How do you grip a protein surface where charged side chains alternate with small, exposed nonpolar patches? Covering the patches costs nearby charges some of their water, so a binder has to supply polar partners as well as a fitting shape. That is the problem posed by this MarR family winged helix-turn-helix transcriptional regulator from Paenarthrobacter. All the structures and outcomes here are computed, from predicted complexes assessed at their interface, and none is measured.

The target sequence: MPDAIKSNLQAEINGRLTTLVNRANSLIIESVNEALQDFELTPTQYASLAMLGCNQGISSAKLARLVNVTPQSMGTIVSKFEERALVTRQPAEIHSRVMTLTLTKQGFKLMQAADDAVRIIERRITGSFSQAEIELFKALLRRIGDTETV

The starting design, a 94-residue minibinder: SLLEKAMDYFDEQIEEEGGEKFDKQQYDTGIYIIYEYFNENGDDGNFSKESFIETIEDYFKVDDDDEEDKEYYKFLKNVLLKAIDKVLEDLKNQ

In silico complex, binder last:
């Protein structure tokens, strides 16, 4: 391709919504990973603790669906949480043979501290936005997420 | 009840095939799949092996290229299906 055509195409690609969102996502993930290092949590492990905090007393299979990971991945995550004394398992009220998960006191404290660190990232990302801009941006992102793929 | 028979047959099938092959998470997943299936389809009546397989597939995001995920649950799926086969056999004999 002639150099002038390559330069124009690169500028167009760099300005596309898909490119901009991908770059923003990569920066956010790096920031979240860095914030979570002190807690020895991956983003998926943090999401799992947070989701369990919101939905105490659910099975690992249901937690896997809520976090969008395979049951194998959740099984590994839950085993690590048990080793760290962050969760416990007990029979469900709905059926005594169904096992459910709850956060321990230590697990809840770790989840809260990790969430505080992630909220600092949230504030830094949105620190130059007005409240109206924040609400519009969230609404547009939700509309993209609601779009069905063909 | 069919739910309790299925769970009992699941336990029996695990023991027949060597219980140490199952980890804690596989066992809990298997029990929950049985529970949810009969909770959604009723403890008495219109169930089939095909509808049970659909329940299994709803629980797993199956990526056809993910051989590790398929292998992890291959043994669990086999034990679940054998337990259901025993329930279906009991119904045919009543």
């Amino acid at each position: 391709m002639p150099d002038a055509i390559k330069s124009n195409l690169q500028a167009e690609i760099n300005g596309r919504l898909t490119t901009l969102v991908n770059r923003a996502n990569s920066l956010i993930i790096e920031s979240v990973n860095e914030a979570l290092q002190d807690f020895e949590l991956t983003p998926t492990q943090y999401a799992s603790l947070a989701m369990l905090g919101c939905n105490q007393g659910i099975s690992s299979a249901k937690l896997a669906r809520l976090v969008n990971v395979t049951p194998q991945s959740m099984g590994t995550i839950v085993s690590k949480f048990e080793e760290r004394a962050l969760v416990t398992r007990q029979p469900a009220e709905i059926h005594s043979r169904v096992m459910t998960l709850t956060l321990t006191k230590q697990g809840f404290k770790l989840m809260q501290a990790a969430d505080d660190a992630v909220r600092i990232i949230e504030r830094r990302i949105t620190g130059s936005f007005s409240q109206a801009e924040i609400e519009l941006f969230k609404a547009l992102l939700r509309r993209i997420g609601d779009t069905e793929t063909v | 009840s069919l739910l309790e028979k299925a769970m009992d047959y699941f336990d029996e099938q695990i023991e027949e095939e060597g219980g140490e092959k199952f980890d804690k998470q596989q066992y809990d997943t298997g029990i929950y799949i049985i529970y949810e299936y009969f909770n959604e389809n009723g403890d008495d009546g219109n169930f089939s092996k095909e509808s049970f397989i659909e329940t299994i597939e709803d629980y797993f995001k199956v990526d056809d290229d993910d051989e590790e995920d398929k292998e992890y649950y291959k043994f669990l799926k086999n034990v679940l299906l054998k337990a259901i086969d025993k329930v279906l056999e009991d119904l045919k004999n009543q």

In the starting model, the binder's first helix lies against the target loop carrying His95 and Arg97. Its second helix crosses the site, reaching the target's Ala61, Gly75 and Glu82 on helices and Arg89 and Met99 on strands. The later helices and the loop between them meet the target around Arg65, Pro71 and Gln72. Each round mutates the incumbent, meaning the best binder so far, and is judged against it.

Round 1 puts threonine in place of Asp28, on the binder's second helix. Think of it as a large predicted downgrade to binding. The aspartate forms a salt bridge with the target's Arg89 and rests against Met99, whereas the variant yields no reliable bound structure. Threonine is uncharged and branches close to the backbone, so losing the ion pair is a plausible cause. The starting design stays.

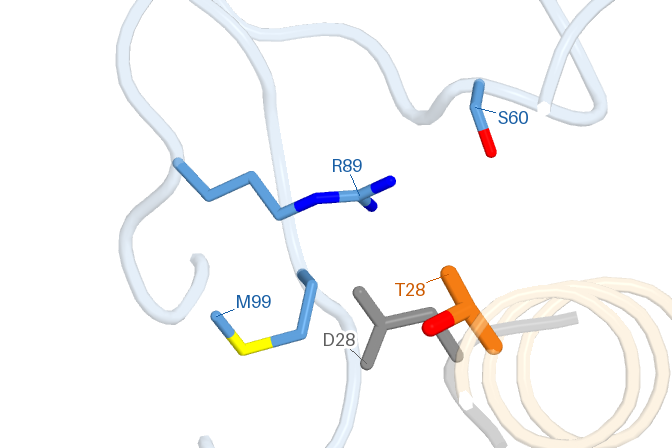
Threonine in place of Asp28 near the target's Ser60, Arg89 and Met99, with the old side chain gray, the new one orange and target residues blue. Dashes in these pictures mark polar contacts in a single prediction; the text follows the consensus of the predictions, so the two can differ.

Round 2 tries histidine in place of Phe60, in a binder loop, and the predicted verdict is neutral. Phenylalanine sits against the target's Pro71, while histidine finds no consistent partner. Elsewhere, the binder's Asp69 gains a backbone hydrogen bond with the target's Gln72, which may offset the loss. The mutation is not kept.

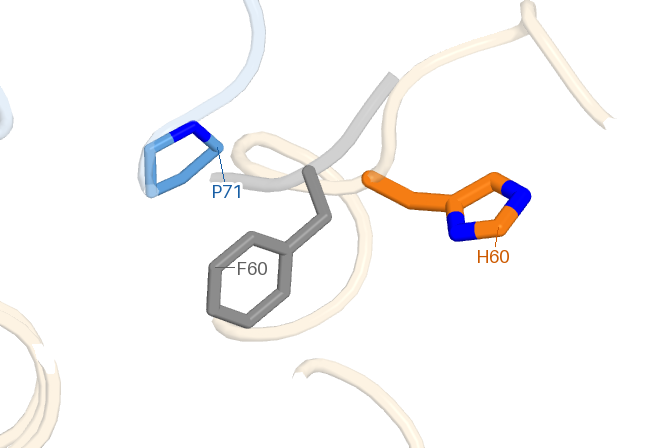
Histidine in place of Phe60, with the target's Pro71.

Should round 3's tyrosine in place of Met7 be adopted, the target is expected to be held far more weakly. This first-helix methionine lies against the target's His95 and Arg97 and makes a backbone hydrogen bond with the latter. With tyrosine, the model cannot settle on a complex. Perhaps a flexible chain can follow this loop where a rigid ring cannot. Methionine stays.

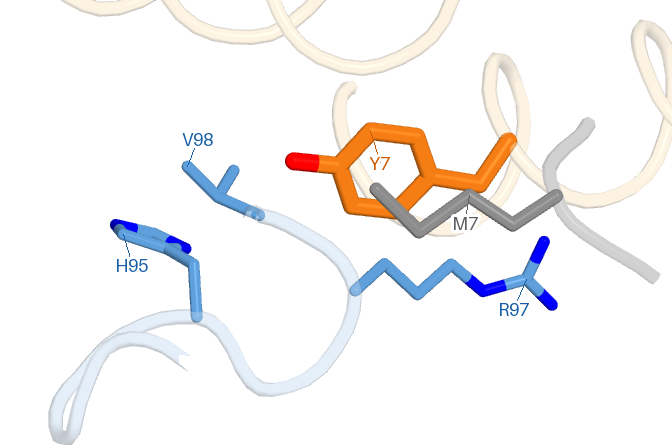
Tyrosine in place of Met7, with the target's His95, Arg97 and Val98.

With arginine in place of Glu68, on the fourth helix, round 4's binder is predicted to outbind the incumbent. Glutamate hydrogen bonds to the target's Gln72, which arginine only grazes, and the binder's Tyr32 loses contact with the target's Val98. Those contacts don't explain the gain. This variant becomes the incumbent.

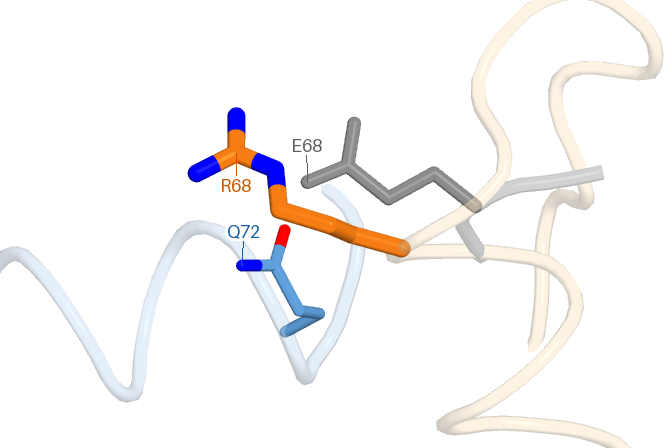
Arginine in place of Glu68, with the target's Gln72.

Round 5 combines glutamate in place of Tyr32 with asparagine in place of Asp69, and the modelled complex seems more loosely bound. On the second helix, tyrosine covers the target's Ser59, Ala61 and Lys62, and glutamate keeps Ser59 and Ala61 only. Binder position 69 is marginal either way, skimming the target's Thr70 and Gln72 before and just Gln72 after. The binder also loses Tyr27's hydrogen bond to the target's Arg97 and Tyr72's contact with Pro71. Reduced aromatic coverage could matter, but the mutations can't be separated, and both are dropped.

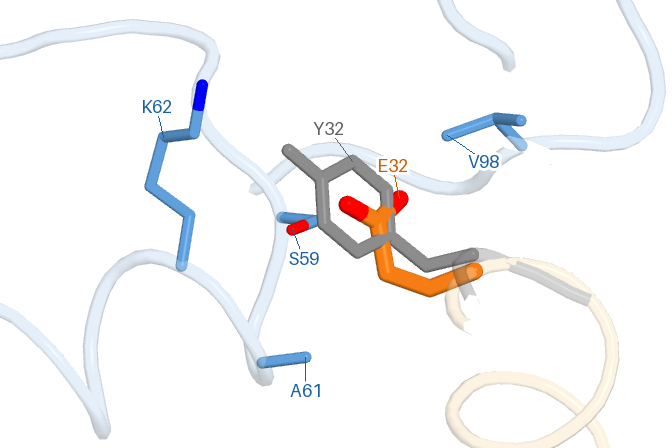
Glutamate in place of Tyr32, with the target's Ser59, Ala61, Lys62 and Val98.

Round 6 brings serine in place of Lys61, in the binder's loop, which you can regard as neutral for predicted binding. Lysine's hydrogen bond to the target's Asn68 disappears, and the short serine makes no lasting contact. Meanwhile the binder's Tyr32 and Asp69 settle against the target's Val98 and Gln72, respectively. That exposed hydrogen bond appears replaceable, but the incumbent stands.

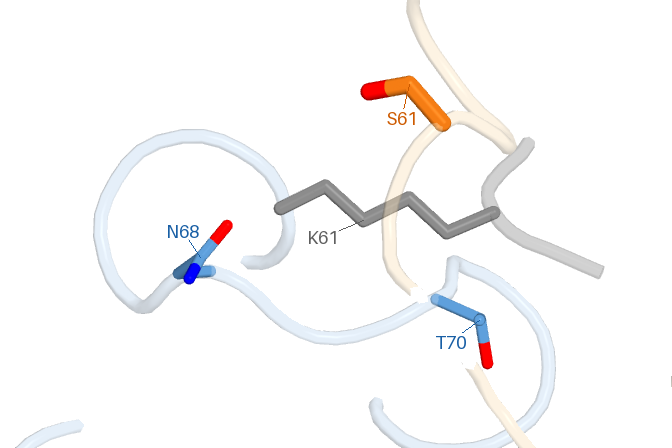
Serine in place of Lys61, with the target's Asn68 and Thr70.

In round 7 the change is phenylalanine in place of Leu3, on the first helix, and the computed verdict is destabilizing for binding. Leucine hardly reaches the target's His95, while the ring packs against it. The binder's Gln25, Thr29 and Val62 also gain contacts with the target's Ser60, Ala61 and Asn68, respectively. However, its Tyr27 loses the bond to the target's Arg97, Tyr35 leaves His95 and Tyr72 leaves Pro71. The ring may be shifting the whole binder at the expense of better interactions. Leucine stays.

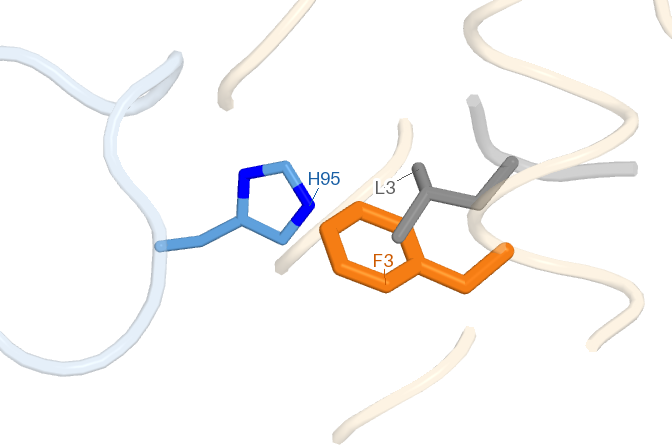
Phenylalanine in place of Leu3, with the target's His95.

If round 8's methionine in place of Leu3 is adopted, the target should be held about equally tightly in the model. Both side chains just brush the target's His95, and nothing else changes. A flexible chain of similar size seems to be tolerated without adding anything, so the incumbent stays.

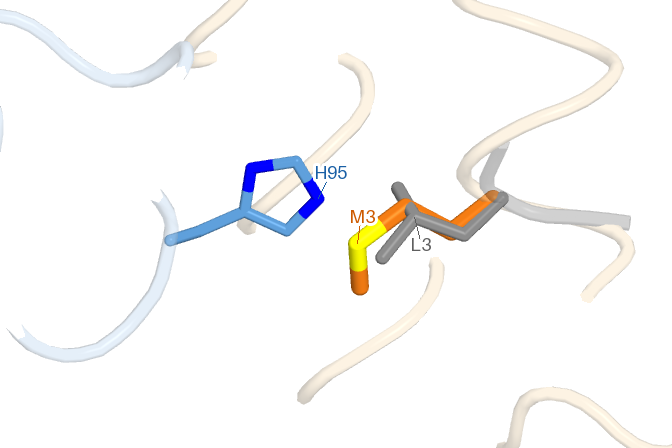
Methionine in place of Leu3, with the target's His95.

With aspartate in place of Gln25, on the second helix, round 9's binder appears to match the incumbent in predicted binding. Glutamine touches the target's Gly75 and hydrogen bonds to Glu82. Aspartate keeps only the Gly75 contact, and the binder's Lys24 stops packing against the target's Arg89. The hydrogen bond seems to be worth little here, and the mutation is not carried forward.

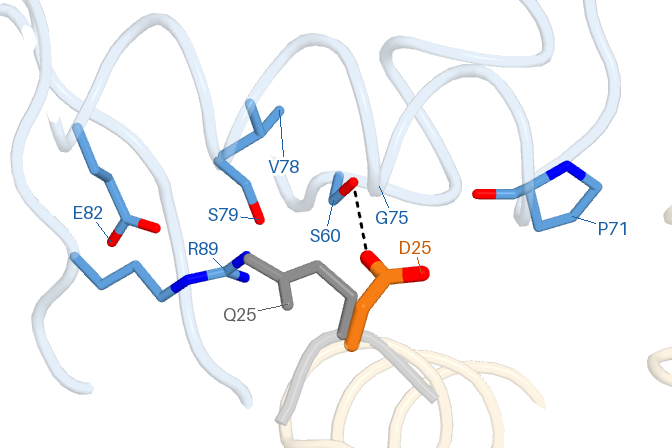
Aspartate in place of Gln25, with the target's Ser60, Pro71, Gly75, Val78, Ser79, Glu82 and Arg89.

Round 10 pairs phenylalanine in place of Gln25 with histidine in place of Phe60, and the predicted complex seems more tightly bound. The new phenylalanine gives up the bond to the target's Glu82 and spreads over Gly75, Val78 and Ser79. Glycine has no side chain, so it leaves room for a ring to lie against the helix. Histidine again lacks the old contact with the target's Pro71. The binder's Tyr72 loses Pro71 too, while its Thr29 gains the target's Ala61. The ring is an appealing explanation, but the gain belongs to the pair, and both enter the incumbent.

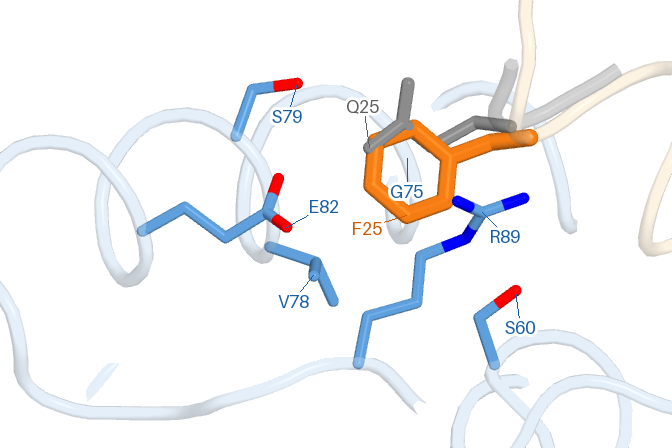
Phenylalanine in place of Gln25, with the target's Ser60, Gly75, Val78, Ser79, Glu82 and Arg89.

Round 11 puts phenylalanine in place of Asp28. Count it as a major downgrade to predicted binding. Where aspartate pairs with the target's Arg89 and touches Met99, the variant gives no trustworthy binding arrangement. A small polar residue and a large nonpolar one now fare alike here, which suggests that the carboxylate is what matters. Aspartate stays.

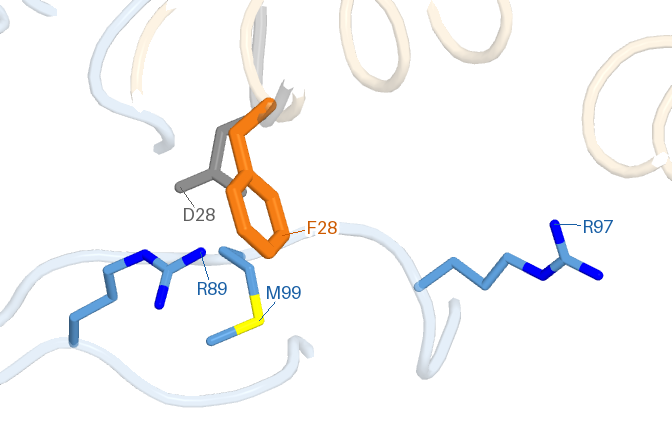
Phenylalanine in place of Asp28, laid onto the earlier design's pose, with the target's Arg89, Arg97 and Met99.

Round 12 has glutamine in place of Met7 and lysine in place of Thr29, and the predicted verdict is strongly destabilizing. In the incumbent, methionine engages the target's His95 and Arg97, and the second-helix threonine nestles against Ala61 and Pro71. The variant has no dependable docked position. Glutamine is more polar than methionine, and lysine puts a long, charged chain against nonpolar residues. Either could be responsible, and neither is kept.

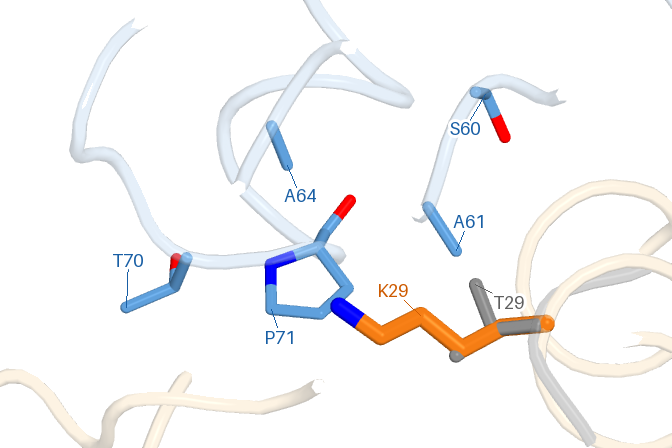
Lysine in place of Thr29, laid onto the earlier design's pose, with the target's Ser60, Ala61, Ala64, Thr70 and Pro71.

Should round 13's methionine in place of Leu3 and glutamate in place of Lys24 be adopted, the target is predicted to be held more weakly. Binder position 3 still only skims the target's His95. On the second helix, lysine forms a salt bridge with the target's Glu82 and packs against Arg89 despite their like charges. Glutamate bridges to Arg89 instead, and the binder's Phe25 loses the target's Ser79. Since the methionine was neutral on an earlier incumbent, suspicion falls on the charge reversal, which puts an acid near Glu82. Both are discarded.

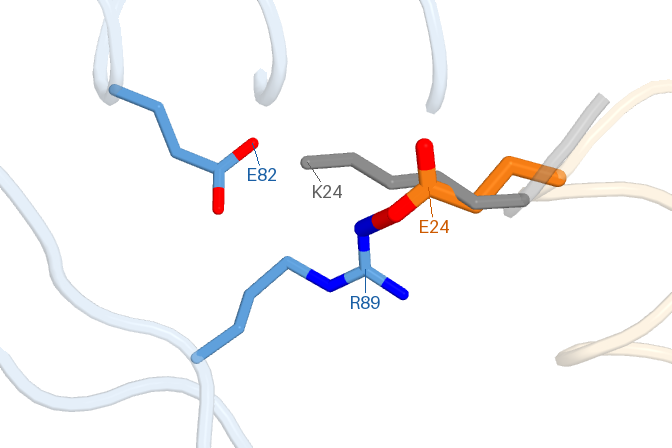
Glutamate in place of Lys24, with the target's Glu82 and Arg89.

With tryptophan in place of Asp11, on the first helix, round 14's binder is predicted to underperform the incumbent. The salt bridge to the target's Arg97 goes, tryptophan finds no stable contact, and the binder's Phe25 slips off the target's Ser79. An indole can stack on arginine, but that doesn't happen in this model, so the ion pair seems to be lost for no return. Aspartate stays.

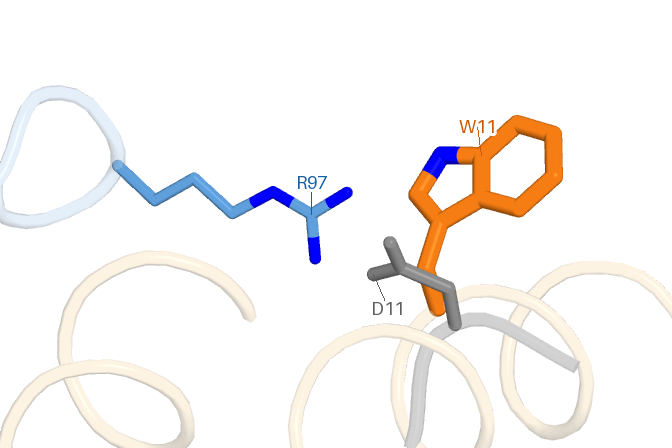
Tryptophan in place of Asp11, with the target's Arg97.

With asparagine in place of Phe25 in round 15, the computed complex looks more loosely bound. Asparagine touches the target's Gly75 and hydrogen bonds to its backbone, to Ser79 and to Arg89. But the ring's packing on Val78 and Ser79 is gone. The binder's Thr29 also leaves the target's Ala61 and Pro71, and its Tyr32 leaves Lys62. Hydrogen bonds that merely replace bonds to water may not repay that much lost packing. Phenylalanine stays.

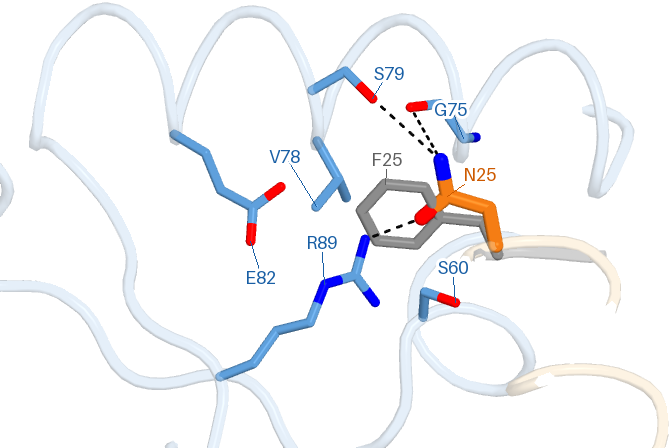
Asparagine in place of Phe25, with the target's Ser60, Gly75, Val78, Ser79, Glu82 and Arg89.

Round 16 tries aspartate in place of Phe25. Think of this as a steep drop in predicted binding. Aspartate keeps the target's Gly75 and forms a salt bridge with Arg89, and the binder's Tyr72 regains the target's Pro71, but the packing on Val78 and Ser79 is lost. Aspartate matched glutamine in round 9, so the loss plausibly reflects the missing ring, with a charge near the target's Glu82 perhaps adding to it in this background. The incumbent stands.

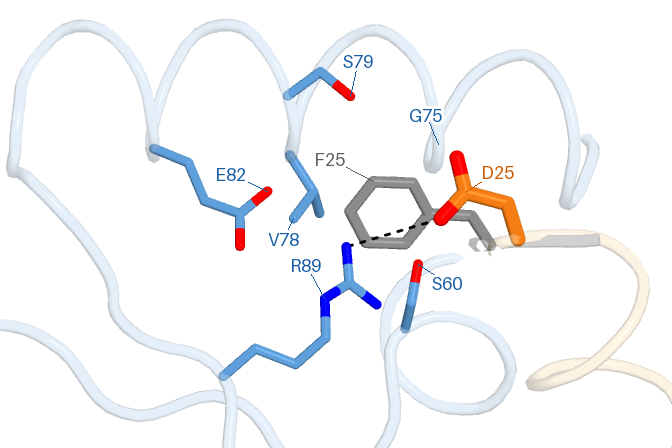
Aspartate in place of Phe25, with the target's Ser60, Gly75, Val78, Ser79, Glu82 and Arg89.

Round 17's change is leucine in place of Tyr59, on the third helix, and the predicted verdict is stabilizing for binding. Tyrosine touches the target's Ala61 and Arg65, while leucine keeps only Arg65. The binder's Lys61 also recovers its hydrogen bond to the target's Asn68. The smaller side chain may let the adjoining loop sit better, though that bond alone seemed dispensable in round 6. This variant becomes the incumbent.

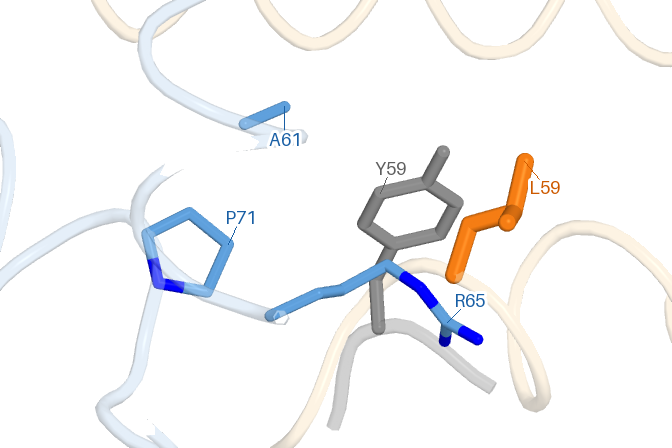
Leucine in place of Tyr59, with the target's Ala61, Arg65 and Pro71.

Should round 18's phenylalanine in place of His60 be adopted, the target is expected to be held more weakly. Histidine now packs against the target's Pro71, as does phenylalanine, but with the larger ring the binder's Thr29 loses its own contact with that proline. Crowding is one possible reason. The two residues tied in round 2, so the preference seems to depend on the surrounding mutations. Histidine stays.

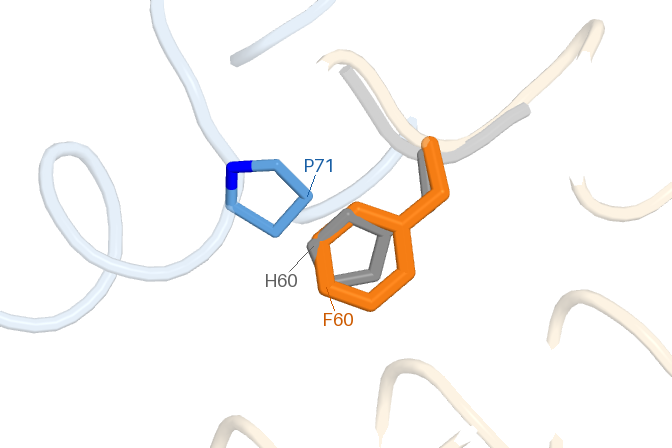
Phenylalanine in place of His60, with the target's Pro71.

The best design overall is the incumbent from round 17, predicted to bind far better than the start and with a confidently modelled interface. It carries phenylalanine in place of Gln25, leucine in place of Tyr59, histidine in place of Phe60 and arginine in place of Glu68.

Its sequence: SLLEKAMDYFDEQIEEEGGEKFDKFQYDTGIYIIYEYFNENGDDGNFSKESFIETIEDLHKVDDDDERDKEYYKFLKNVLLKAIDKVLEDLKNQ

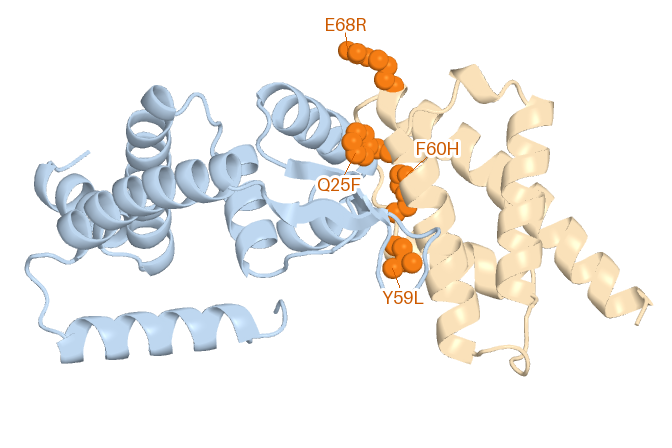
The whole final complex, with the target pale blue, the binder pale orange and side chains that differ from the start as orange spheres.

So what does this target want? The predictions favor acids facing its arginines: binder Asp28 against Arg89 above all, and Asp11, accompanied by the untested Asp8, against Arg97. They favor a flexible, nonpolar methionine at binder position 7 along the target's His95 and Arg97, and an aromatic ring at position 25 over its Gly75, Val78 and Ser79. Around the target's Arg65 and Pro71, they prefer binder Leu59 with His60 beside it. Arginine is favored at binder position 68, for no evident reason in the contacts. The binder's Lys24, compact Thr29 and aromatic Tyr32 look worth keeping, though each was changed only alongside another mutation.

The predictions argue against rings at binder positions 3, 7, 11 and 28, and against trading the ring at 25 for a small polar side chain, even one that adds hydrogen bonds or a salt bridge. Here a new contact is expected to help only if it is worth more than the packing and charge pairing it displaces.